Antibody Fv variants against Photobacterium TusB

The target is protein TusB from Photobacterium: MLHTVTRSPFQSHALAQCLQFICAGDEILLLEDAVNVAVSENIYFDLIKNIGVKIYLLEADIIARGLQDKCDKSLDVIDYKGFVFLTEQHAQHMRWA

The starting Fv, with heavy (HC) and light (LC) chains each numbered sequentially: VH: QVQLQESGPGLVKPSETLSLTCTVSGFSINSGDWHWVRQAPGKGLEWLGVINDLGETAYNTPFTSRLTISVDTSKNQFSLKLSSVTAADTAVYYCARYAHDGSVHWGQGTLVTVSS VL: EIVLTQSPDFQSVTPKEKVTITCRASQSVLIYLHWYQQKPDQSPKLLIKHGSTLASGIPSRFSGSGSGTDFTLTINSLEAEDAATYYCQQVLVVPTTFGQGTKLEIK

Structure prediction before any mutation:
Amino acid sequence: MLHTVTRSPFQSHALAQCLQFICAGDEILLLEDAVNVAVSENIYFDLIKNIGVKIYLLEADIIARGLQDKCDKSLDVIDYKGFVFLTEQHAQHMRWA
Amino acid sequence: QVQLQESGPGLVKPSETLSLTCTVSGFSINSGDWHWVRQAPGKGLEWLGVINDLGETAYNTPFTSRLTISVDTSKNQFSLKLSSVTAADTAVYYCARYAHDGSVHWGQGTLVTVSS
Amino acid sequence: EIVLTQSPDFQSVTPKEKVTITCRASQSVLIYLHWYQQKPDQSPKLLIKHGSTLASGIPSRFSGSGSGTDFTLTINSLEAEDAATYYCQQVLVVPTTFGQGTKLEIK
């Protein structure tokens, strides 16, 4: 299953709820303000690095927020072409807001 | 080594604004989540709010209308303003840094008394 | 809001004994729970992070266990200096929340 999260943990519990539902083989795509967790040295950064499933961030949303120089280089940043590909790899999708 | 020190007036009059500053040394203010926590005399710990290194804030529900947390990057400081204080706001106020590895560093605390 | 309930509120204990304090969350916090020790007139001190990871400089007689809604702090051989109030804190969501505290006294 592909999970998409659109809110920062400071805006809603969307990421926390998503993480409680995650199963092996699922993937997470962070969109919109949820990409804010990619900035290092906060408690949620360790969470996303150690959850045990693949996590992606949309490049367009990183650029829109000026986060290009703050994003940890170990994270998987994808463009819209990568987004389309990722959505095609999963039969089921769930959106968390 | 991270060190945090709270500073500000120890006495504030009712209805006025409580204003505190946390001075951070050993770490950049742009690295971590910066929290305020208080403890009324003889009571438990009460979380007030946080500001992260992107300037996002979150406040505990009872304080959303009265609390402002801000950062002064040039002074490596973050601050708390609590408006319209009453005697119920008398407490020891702590600043704290939460790091991505789960470590937490606390200031020494400063007592603020709300009294006429 | 995630409510954390500690048990017991108060315990009088003899040195060298094993002490167990519990923290129950109103909903799952996964592993994102911290334990603190606070002595009179001092700031809180981190003991356990992420449910079971011992914080730097903390004696090995302290341990943490649990996940989801039920967490335990254990002191395996209580020392006199362990007389303090202990708090749990969930760190999964903001607003973060603390338990009401557990006061340990010697004898």
């Amino acid at each position: 299953m592909l999970h998409t999260v659109t809110r920062s943990p400071f805006q809603s519990h969307a990421l926390a709820q998503c993480l409680q539902f995650i199963c092996a083989g699922d993937e997470i795509l962070l969109l919109e303000d949820a990409v804010n967790v990619a900035v290092s040295e906060n408690i949620y950064f360790d969470l996303i690095k150690n959850i045990g499933v693949k996590i992606y961030l949309l490049e367009a949303d990183i650029i829109a927020r000026g986060l290009q120089d703050k994003c940890d280089k170990s994270l998987d940043v994808i463009d819209y072409k990568g987004f389309v590909f990722l959505t095609e790899q999963h039969a089921q999708h769930m959106r968390w807001a | 080594q991270v060190q945090l020190q709270e500073s500000g007036p120890g006495l504030v009059k009712p209805s006025e604004t409580l204003s505190l500053t946390c001075t951070v040394s050993g770490f950049s203010i742009n690295s971590g989540d910066w929290h305020w926590v208080r403890q009324a005399p003889g009571k438990g710990l009460e979380w007030l709010g946080v500001i992260n290194d992107l300037g996002e804030t979150a406040y505990n529900t009872p304080f959303t209308s009265r609390l402002t947390i801000s950062v002064d990057t040039s002074k490596n400081q973050f601050s708390l303003k609590l408006s319209s204080v009453t005697a119920a706001d008398t407490a020891v106020y702590y600043c704290a840094r939460y790091a991505h590895d789960g470590s937490v560093h606390w200031g020494q605390g400063t007592l603020v008394t709300v009294s006429s | 809001e995630i409510v954390l309930t500690q048990s017991p509120d108060f315990q009088s204990v003899t040195p060298k004994e094993k002490v167990t304090i519990t923290c129950r969350a109103s909903q799952s916090v996964l592993i994102y729970l911290h334990w603190y020790q606070q002595k009179p007139d001092q700031s809180p001190k981190l003991l356990i992070k992420h449910g079971s990871t011992l914080a730097s400089g903390i004696p090995s007689r302290f341990s943490g266990s649990g996940s989801g809604t039920d967490f335990t702090l254990t002191i395996n051989s209580l020392e006199a200096e362990d007389a303090a109030t202990y708090y749990c804190q969930q760190v999964l969501v903001v607003p973060t929340t603390f338990g009401q505290g557990t006061k340990l006294e010697i004898k």

However plausible they look, the structures and binding effects described here are predictions, not measurements.

The first design carries LC L92Y in CDR-L3, where the leucine lies against target Ala16 and Leu47 and hydrogen-bonds through its backbone to target Tyr44. It is superior to the start by the score, and the mutation is kept. The Tyr44 bond goes, but the tyrosine retains the packing, reaches target Gln20, and hydrogen-bonds to Gln20 and the Ala16 backbone. A ring with a polar tip probably suits this partly hydrophobic, partly polar helical surface.

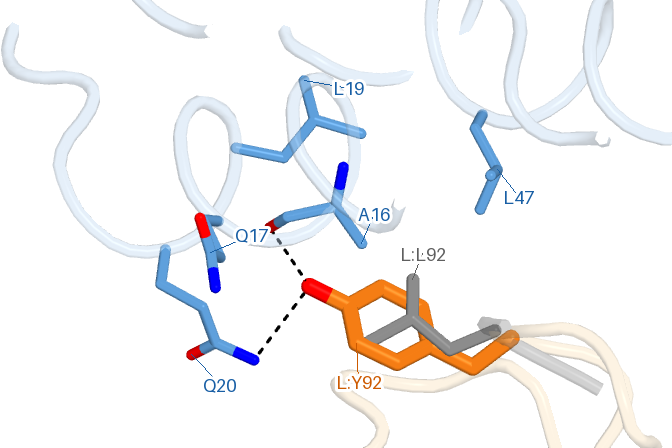
LC L92Y near target Ala16, Gln20 and Leu47, with the old side chain gray, the new one orange and target residues blue. Only one of the repeated predictions is pictured each time, with dashes for its possible hydrogen bonds; the discussion ignores those that don't recur across predictions.

The next design adds HC H100R/LC V94L. In CDR-H3, His100 rests against target Ser40, Glu41 and Phe45, while LC Val94 touches target Tyr44 and bonds through its backbone to His13 and Tyr44. By the score the pair is superior, and both mutations carry forward. The arginine forms salt bridges with target Glu41 and Asp72. The leucine loses the Tyr44 hydrogen bond but adds contact with target Phe10, and LC Val91 now meets target Ile43. Charge pairing and fuller hydrophobic packing could each contribute, and their shares cannot be separated.

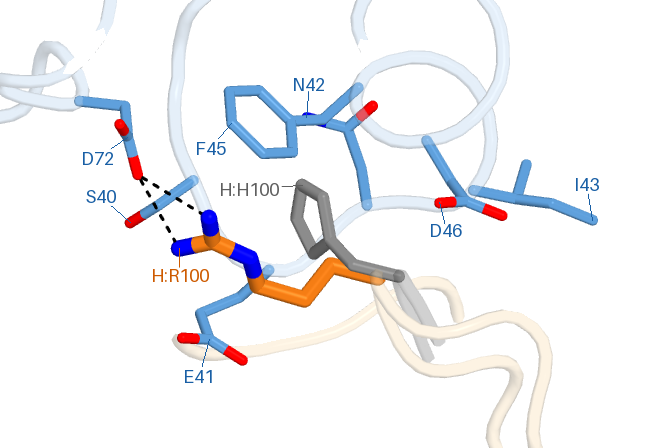
HC H100R with target Ser40, Glu41, Phe45 and Asp72.

HC S31T adds a methyl group to a CDR-H1 serine that sits against target Glu41. The score is essentially unchanged, so serine stays. Threonine only grazes Glu41, and the extra carbon apparently finds nothing to bury against.

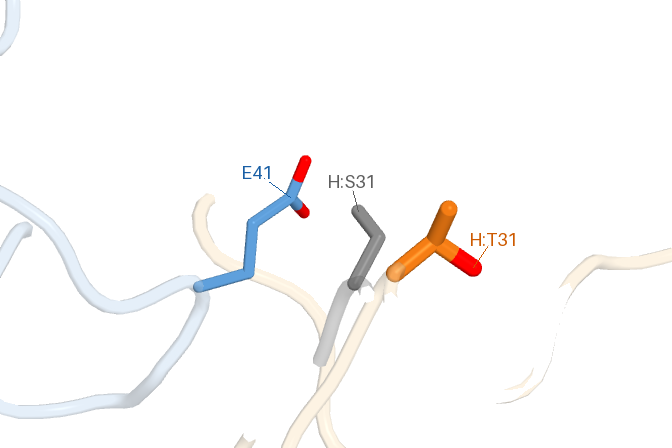
HC S31T beside target Glu41.

HC D101R reverses the charge of a CDR-H3 aspartate that just brushes target Asp46. This design is superior by the score and becomes the best design so far. The backbones of HC Arg101 and Gly102 now hydrogen-bond to Asp46, and LC Tyr32 lies against that aspartate and bonds to its main chain. No salt bridge appears, so the likely benefit is relief of repulsion between carboxylates, which would let the loop settle onto the target.

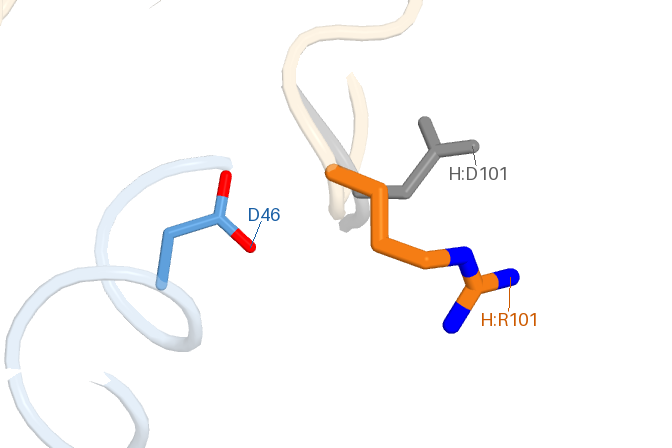
HC D101R beside target Asp46.

HC R97H/LC Y92R changes both CDR3 loops. HC Arg97, salt-bridged to target Glu41 in the starting design, now makes only marginal contact with it, while LC Tyr92 engages target Ala16, Gln20 and Leu47. The result is far inferior by the score, and neither mutation is kept. The histidine has no stable target contact. LC Arg92 holds the Ala16 backbone bond but gives up the Ala16 and Leu47 packing and the Gln20 hydrogen bond, and LC Ser28 also loses a bond to Gln20. Either mutation, or both, could be responsible.

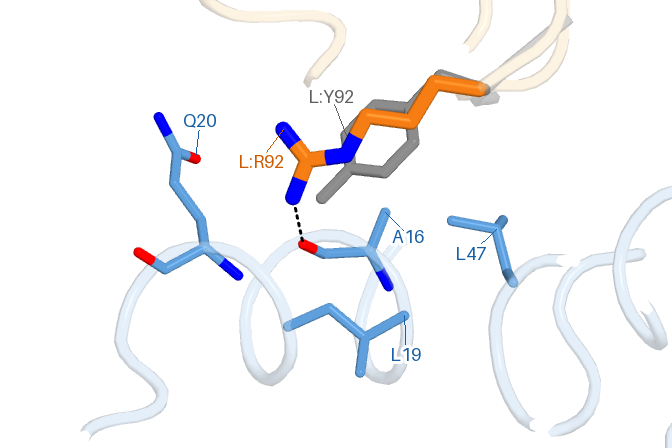
LC Y92R with target Ala16, Leu19, Gln20 and Leu47.

LC V93Y puts a ring in place of the CDR-L3 valine that touches target His13. It scores level with the best design so far and is not adopted. Tyrosine reaches target Ala16 as well as His13, but the added contact seems to be worth little.

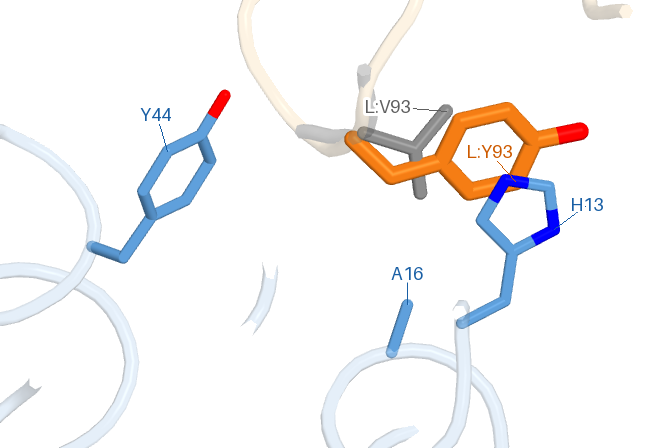
LC V93Y with target His13, Ala16 and Tyr44.

LC V93I lengthens the same valine, next to target His13, by one carbon. Again the score hardly moves, and valine remains. Isoleucine keeps the His13 contact, while HC Tyr98 slips off target Ile43. Taken with the tyrosine, this suggests a position tolerant of hydrophobic side chains of different sizes.

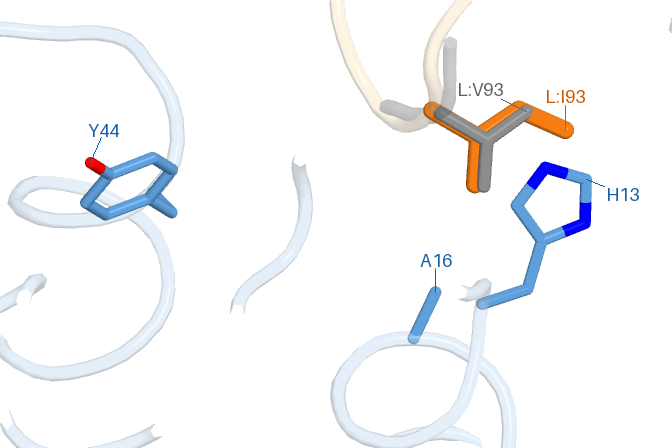
LC V93I with target His13, Ala16 and Tyr44.

HC R97K exchanges one positive residue for another at the base of CDR-H3, where the arginine skims target Glu41. By the score it is far inferior, and it is dropped. Lysine bonds to the Glu41 backbone, and other contacts appear, including a salt bridge from HC Asp53 to target Lys70. However, HC Arg100 loses its bond to the target Ser40 backbone, and LC Tyr32 lets go of target Asp46. Positive charge alone is evidently insufficient. The guanidinium group may organize the surrounding loops, which would also fit the histidine design.

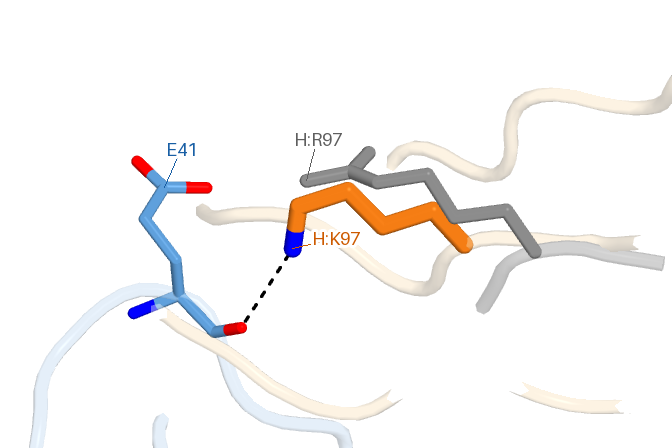
HC R97K beside target Glu41.

In CDR-H2, HC D53V replaces an aspartate that lies against target Ser40 and bonds to the Glu41 backbone. The two designs are comparable by the score, so aspartate is retained. Valine makes only glancing contact with target Val39, and LC Tyr32 loses its bond to target Asn50. The contacts do not explain why these losses cost so little.

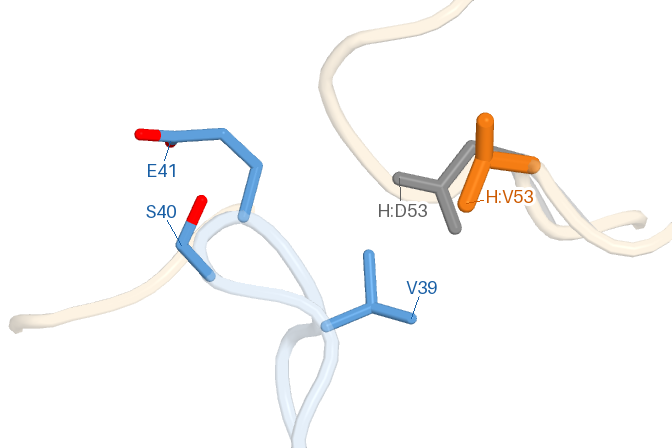
HC D53V with target Val39, Ser40 and Glu41.

HC G102R gives a long side chain to the CDR-H3 glycine whose backbone bonds to target Asp46. It is inferior by the score and is set aside. That bond survives and LC Leu30 gains contact with target Leu19, but no salt bridge forms, and LC Tyr32 loses its hold on target Asp46 and Asn50. The added bulk probably disturbs the region where the two chains meet the target.

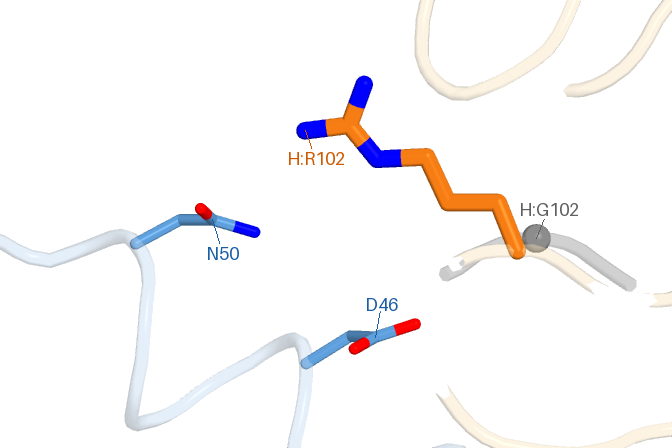
HC G102R with target Asp46 and Asn50.

HC A58W enlarges a CDR-H2 alanine that scarcely reaches target Phe10. The score is about the same, and alanine stays. Tryptophan lies against target Phe10 and Gln11, while LC Ser28 loses a bond to target Gln20. The changes may offset each other, or the new packing may be too peripheral to matter.

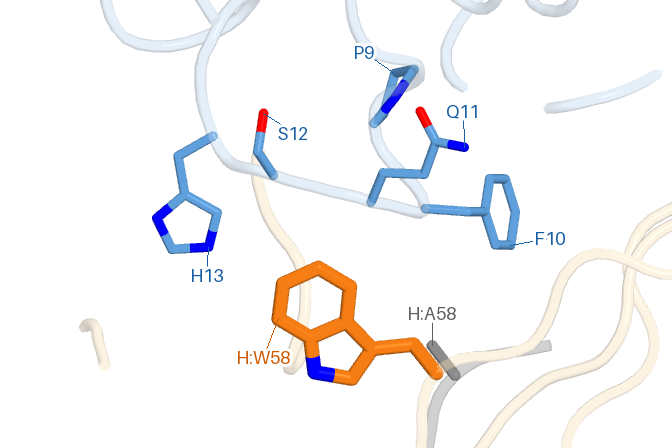
HC A58W with the target stretch from Pro9 to His13.

HC L54N swaps the CDR-H2 leucine resting on target Asn36 and Ser40 for a polar residue of similar size. This one is inferior by the score, so leucine is retained. Asparagine only brushes target Asn36 and Leu67, and LC Val91 leaves target Ile43. The amide seems to sacrifice nonpolar packing without earning a hydrogen bond in return.

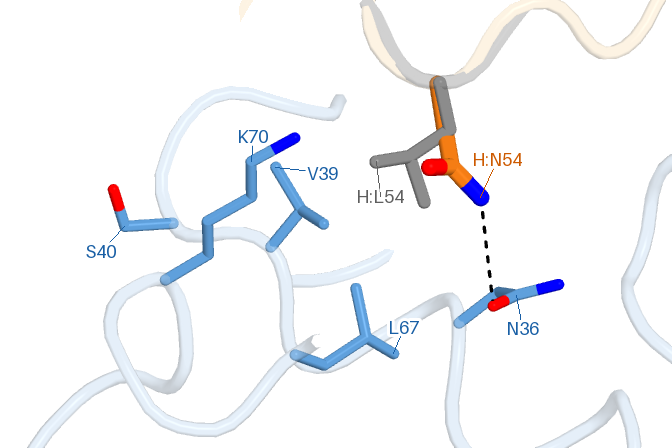
HC L54N with target Asn36, Ser40 and Leu67.

In the same loop, HC E56T shortens a glutamate that hydrogen-bonds to target Ser8 and Asn36 and lies along Phe10. The score ranks it inferior, and it is not kept. Threonine holds only the Phe10 contact, and LC Val91 again parts from target Ile43. Glutamate's reach and its carboxylate are probably what allow it to bridge those polar partners.

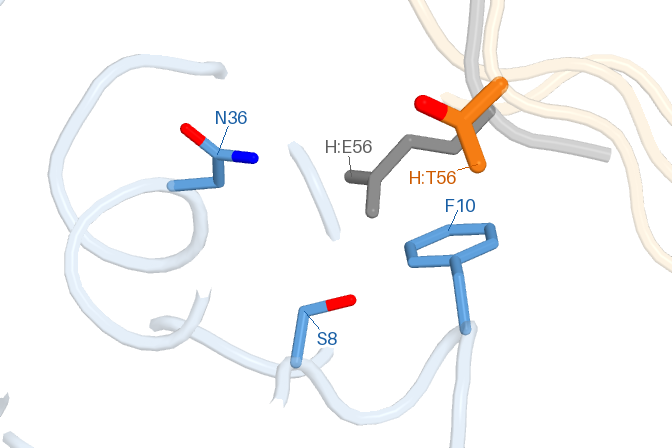
HC E56T with target Ser8, Phe10 and Asn36.

HC S31K places a positive charge where the serine lightly touches target Glu41. The design is on a par with the best design so far, which stands. Lysine lies against Glu41 without forming a salt bridge. As with threonine, the side chain here seems to matter little.

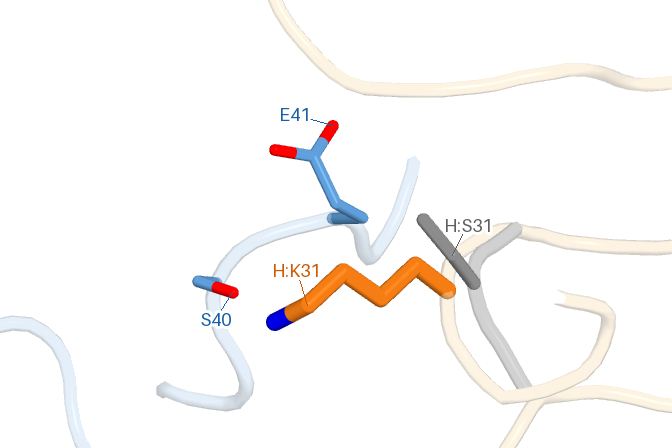
HC S31K with target Ser40 and Glu41.

HC T57Y alters a CDR-H2 threonine at the fringe of target Phe10. There is no real change in the score, and threonine stays. The tyrosine engages Phe10 no more closely, perhaps because it points away from the interface.

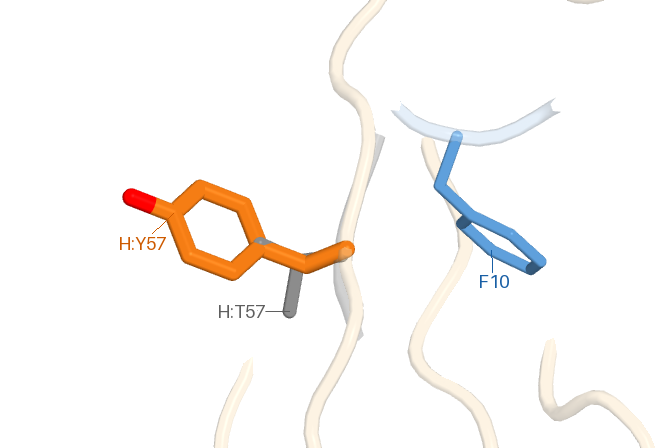
HC T57Y beside target Phe10.

HC G32H/N52Y enlarges a CDR-H1 glycine that grazes target Glu41 and a CDR-H2 asparagine that contacts target Phe10. The combination is far inferior by the score and is discarded. Histidine bonds to the backbone of target Ser40 and Glu41, and tyrosine stays on Phe10. Despite some added packing elsewhere, HC Leu54 loses target Asn36, and HC Glu56 loses target Ser8 and Phe10. The extra bulk may displace CDR-H2, though neither mutation can be blamed individually.

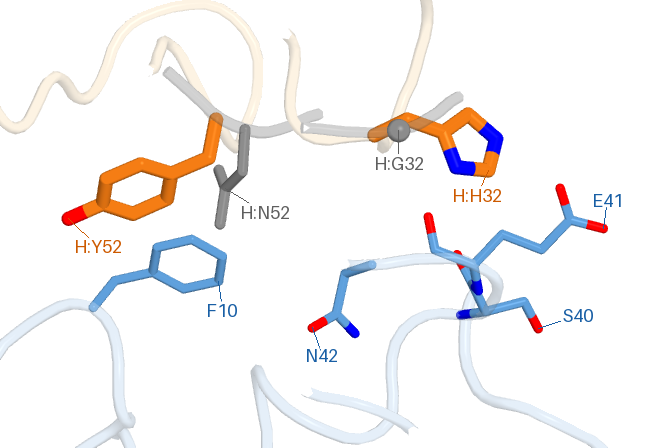
HC G32H/N52Y with target Phe10, Ser40, Glu41 and Asn42.

HC G32K/LC I31L changes that glycine near target Glu41 together with a CDR-L1 isoleucine in faint contact with target Asn50. It too is far inferior by the score, and neither mutation is carried on. Lysine rests on Glu41, while the leucine has no lasting contact. HC Arg100 loses its bond to target Ser40, LC Val91 leaves target Ile43, and LC Tyr32 trades its Asn50 bond for one to the target Leu47 backbone. Both designs that replace HC Gly32 fare badly, suggesting a need for its small size or backbone freedom, but each includes a second mutation.

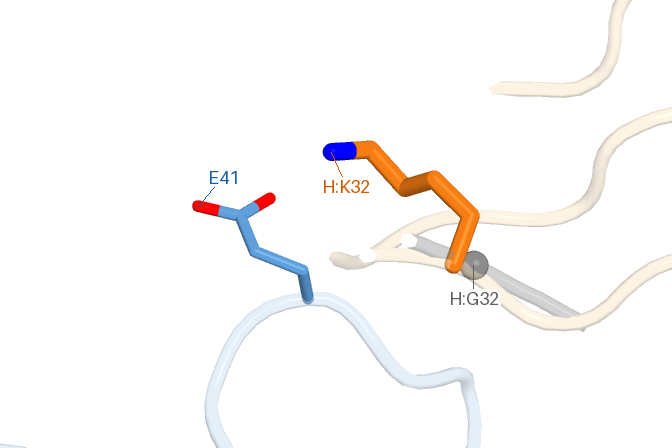
HC G32K beside target Glu41.

LC L30Y replaces the CDR-L1 leucine that leans on target Gln20. By the score it is inferior, and leucine stays. Tyrosine still touches Gln20 and adds a bond to the target Leu19 backbone, but LC Ser28 and Tyr92 lose hydrogen bonds to Gln20, and HC Tyr98 comes off target Ile43. The ring probably disrupts more around Gln20 than its own bond repays.

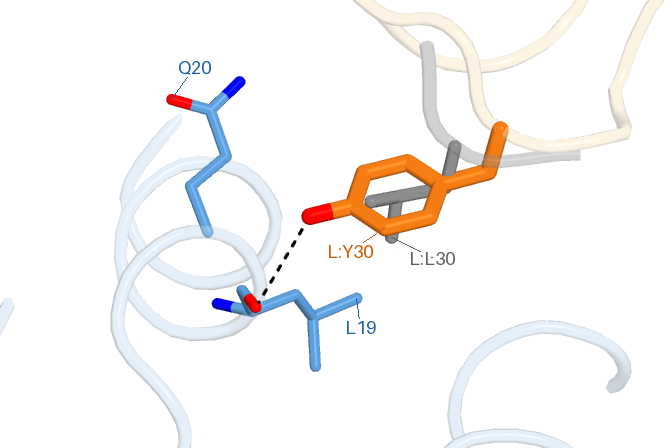
LC L30Y with target Leu19 and Gln20.

The best design overall combines HC H100R/D101R with LC L92Y/V94L. It is far superior to the start by the score, and its interface is predicted with confidence.

Its sequence is: VH: QVQLQESGPGLVKPSETLSLTCTVSGFSINSGDWHWVRQAPGKGLEWLGVINDLGETAYNTPFTSRLTISVDTSKNQFSLKLSSVTAADTAVYYCARYARRGSVHWGQGTLVTVSS VL: EIVLTQSPDFQSVTPKEKVTITCRASQSVLIYLHWYQQKPDQSPKLLIKHGSTLASGIPSRFSGSGSGTDFTLTINSLEAEDAATYYCQQVYVLPTTFGQGTKLEIK

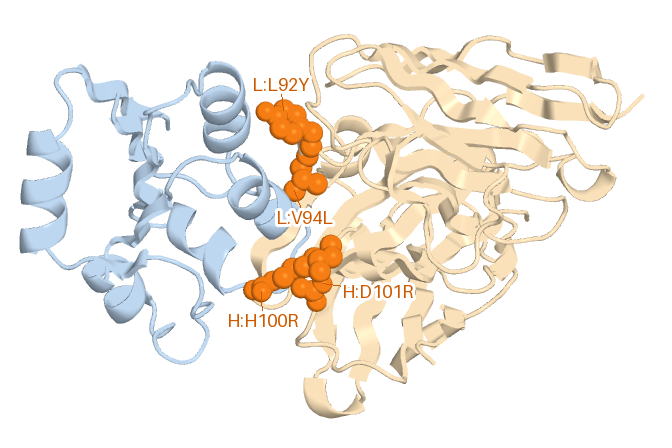
The whole final complex, with TusB pale blue, the Fv pale orange and the side chains that differ from the start as orange spheres.

The predictions favor a binder that complements the acidic residues of TusB, with arginine at HC 100 facing target Glu41 and Asp72, and arginine rather than aspartate at HC 101 beside target Asp46. They favor tyrosine at LC 92, packing and hydrogen-bonding among target Ala16, Gln20 and Leu47, and leucine at LC 94 against target Phe10 and Tyr44, although HC 100 and LC 94 are supported only as a pair. Around target Asn36, they prefer a hydrophobic leucine at HC 54 and a long hydrogen-bond acceptor, glutamate, at HC 56.

They also favor keeping HC Arg97, HC Gly102 and probably HC Gly32, which appear to support their neighbors' contacts, and avoiding a bulky ring at LC 30. The mutations tried at HC 31, 53, 57 and 58 and at LC 93 make little difference. In these models, a new contact rarely helps predicted binding when it comes at the expense of the hydrogen bonds to target Ser8, Gln20, Ser40 or Asp46.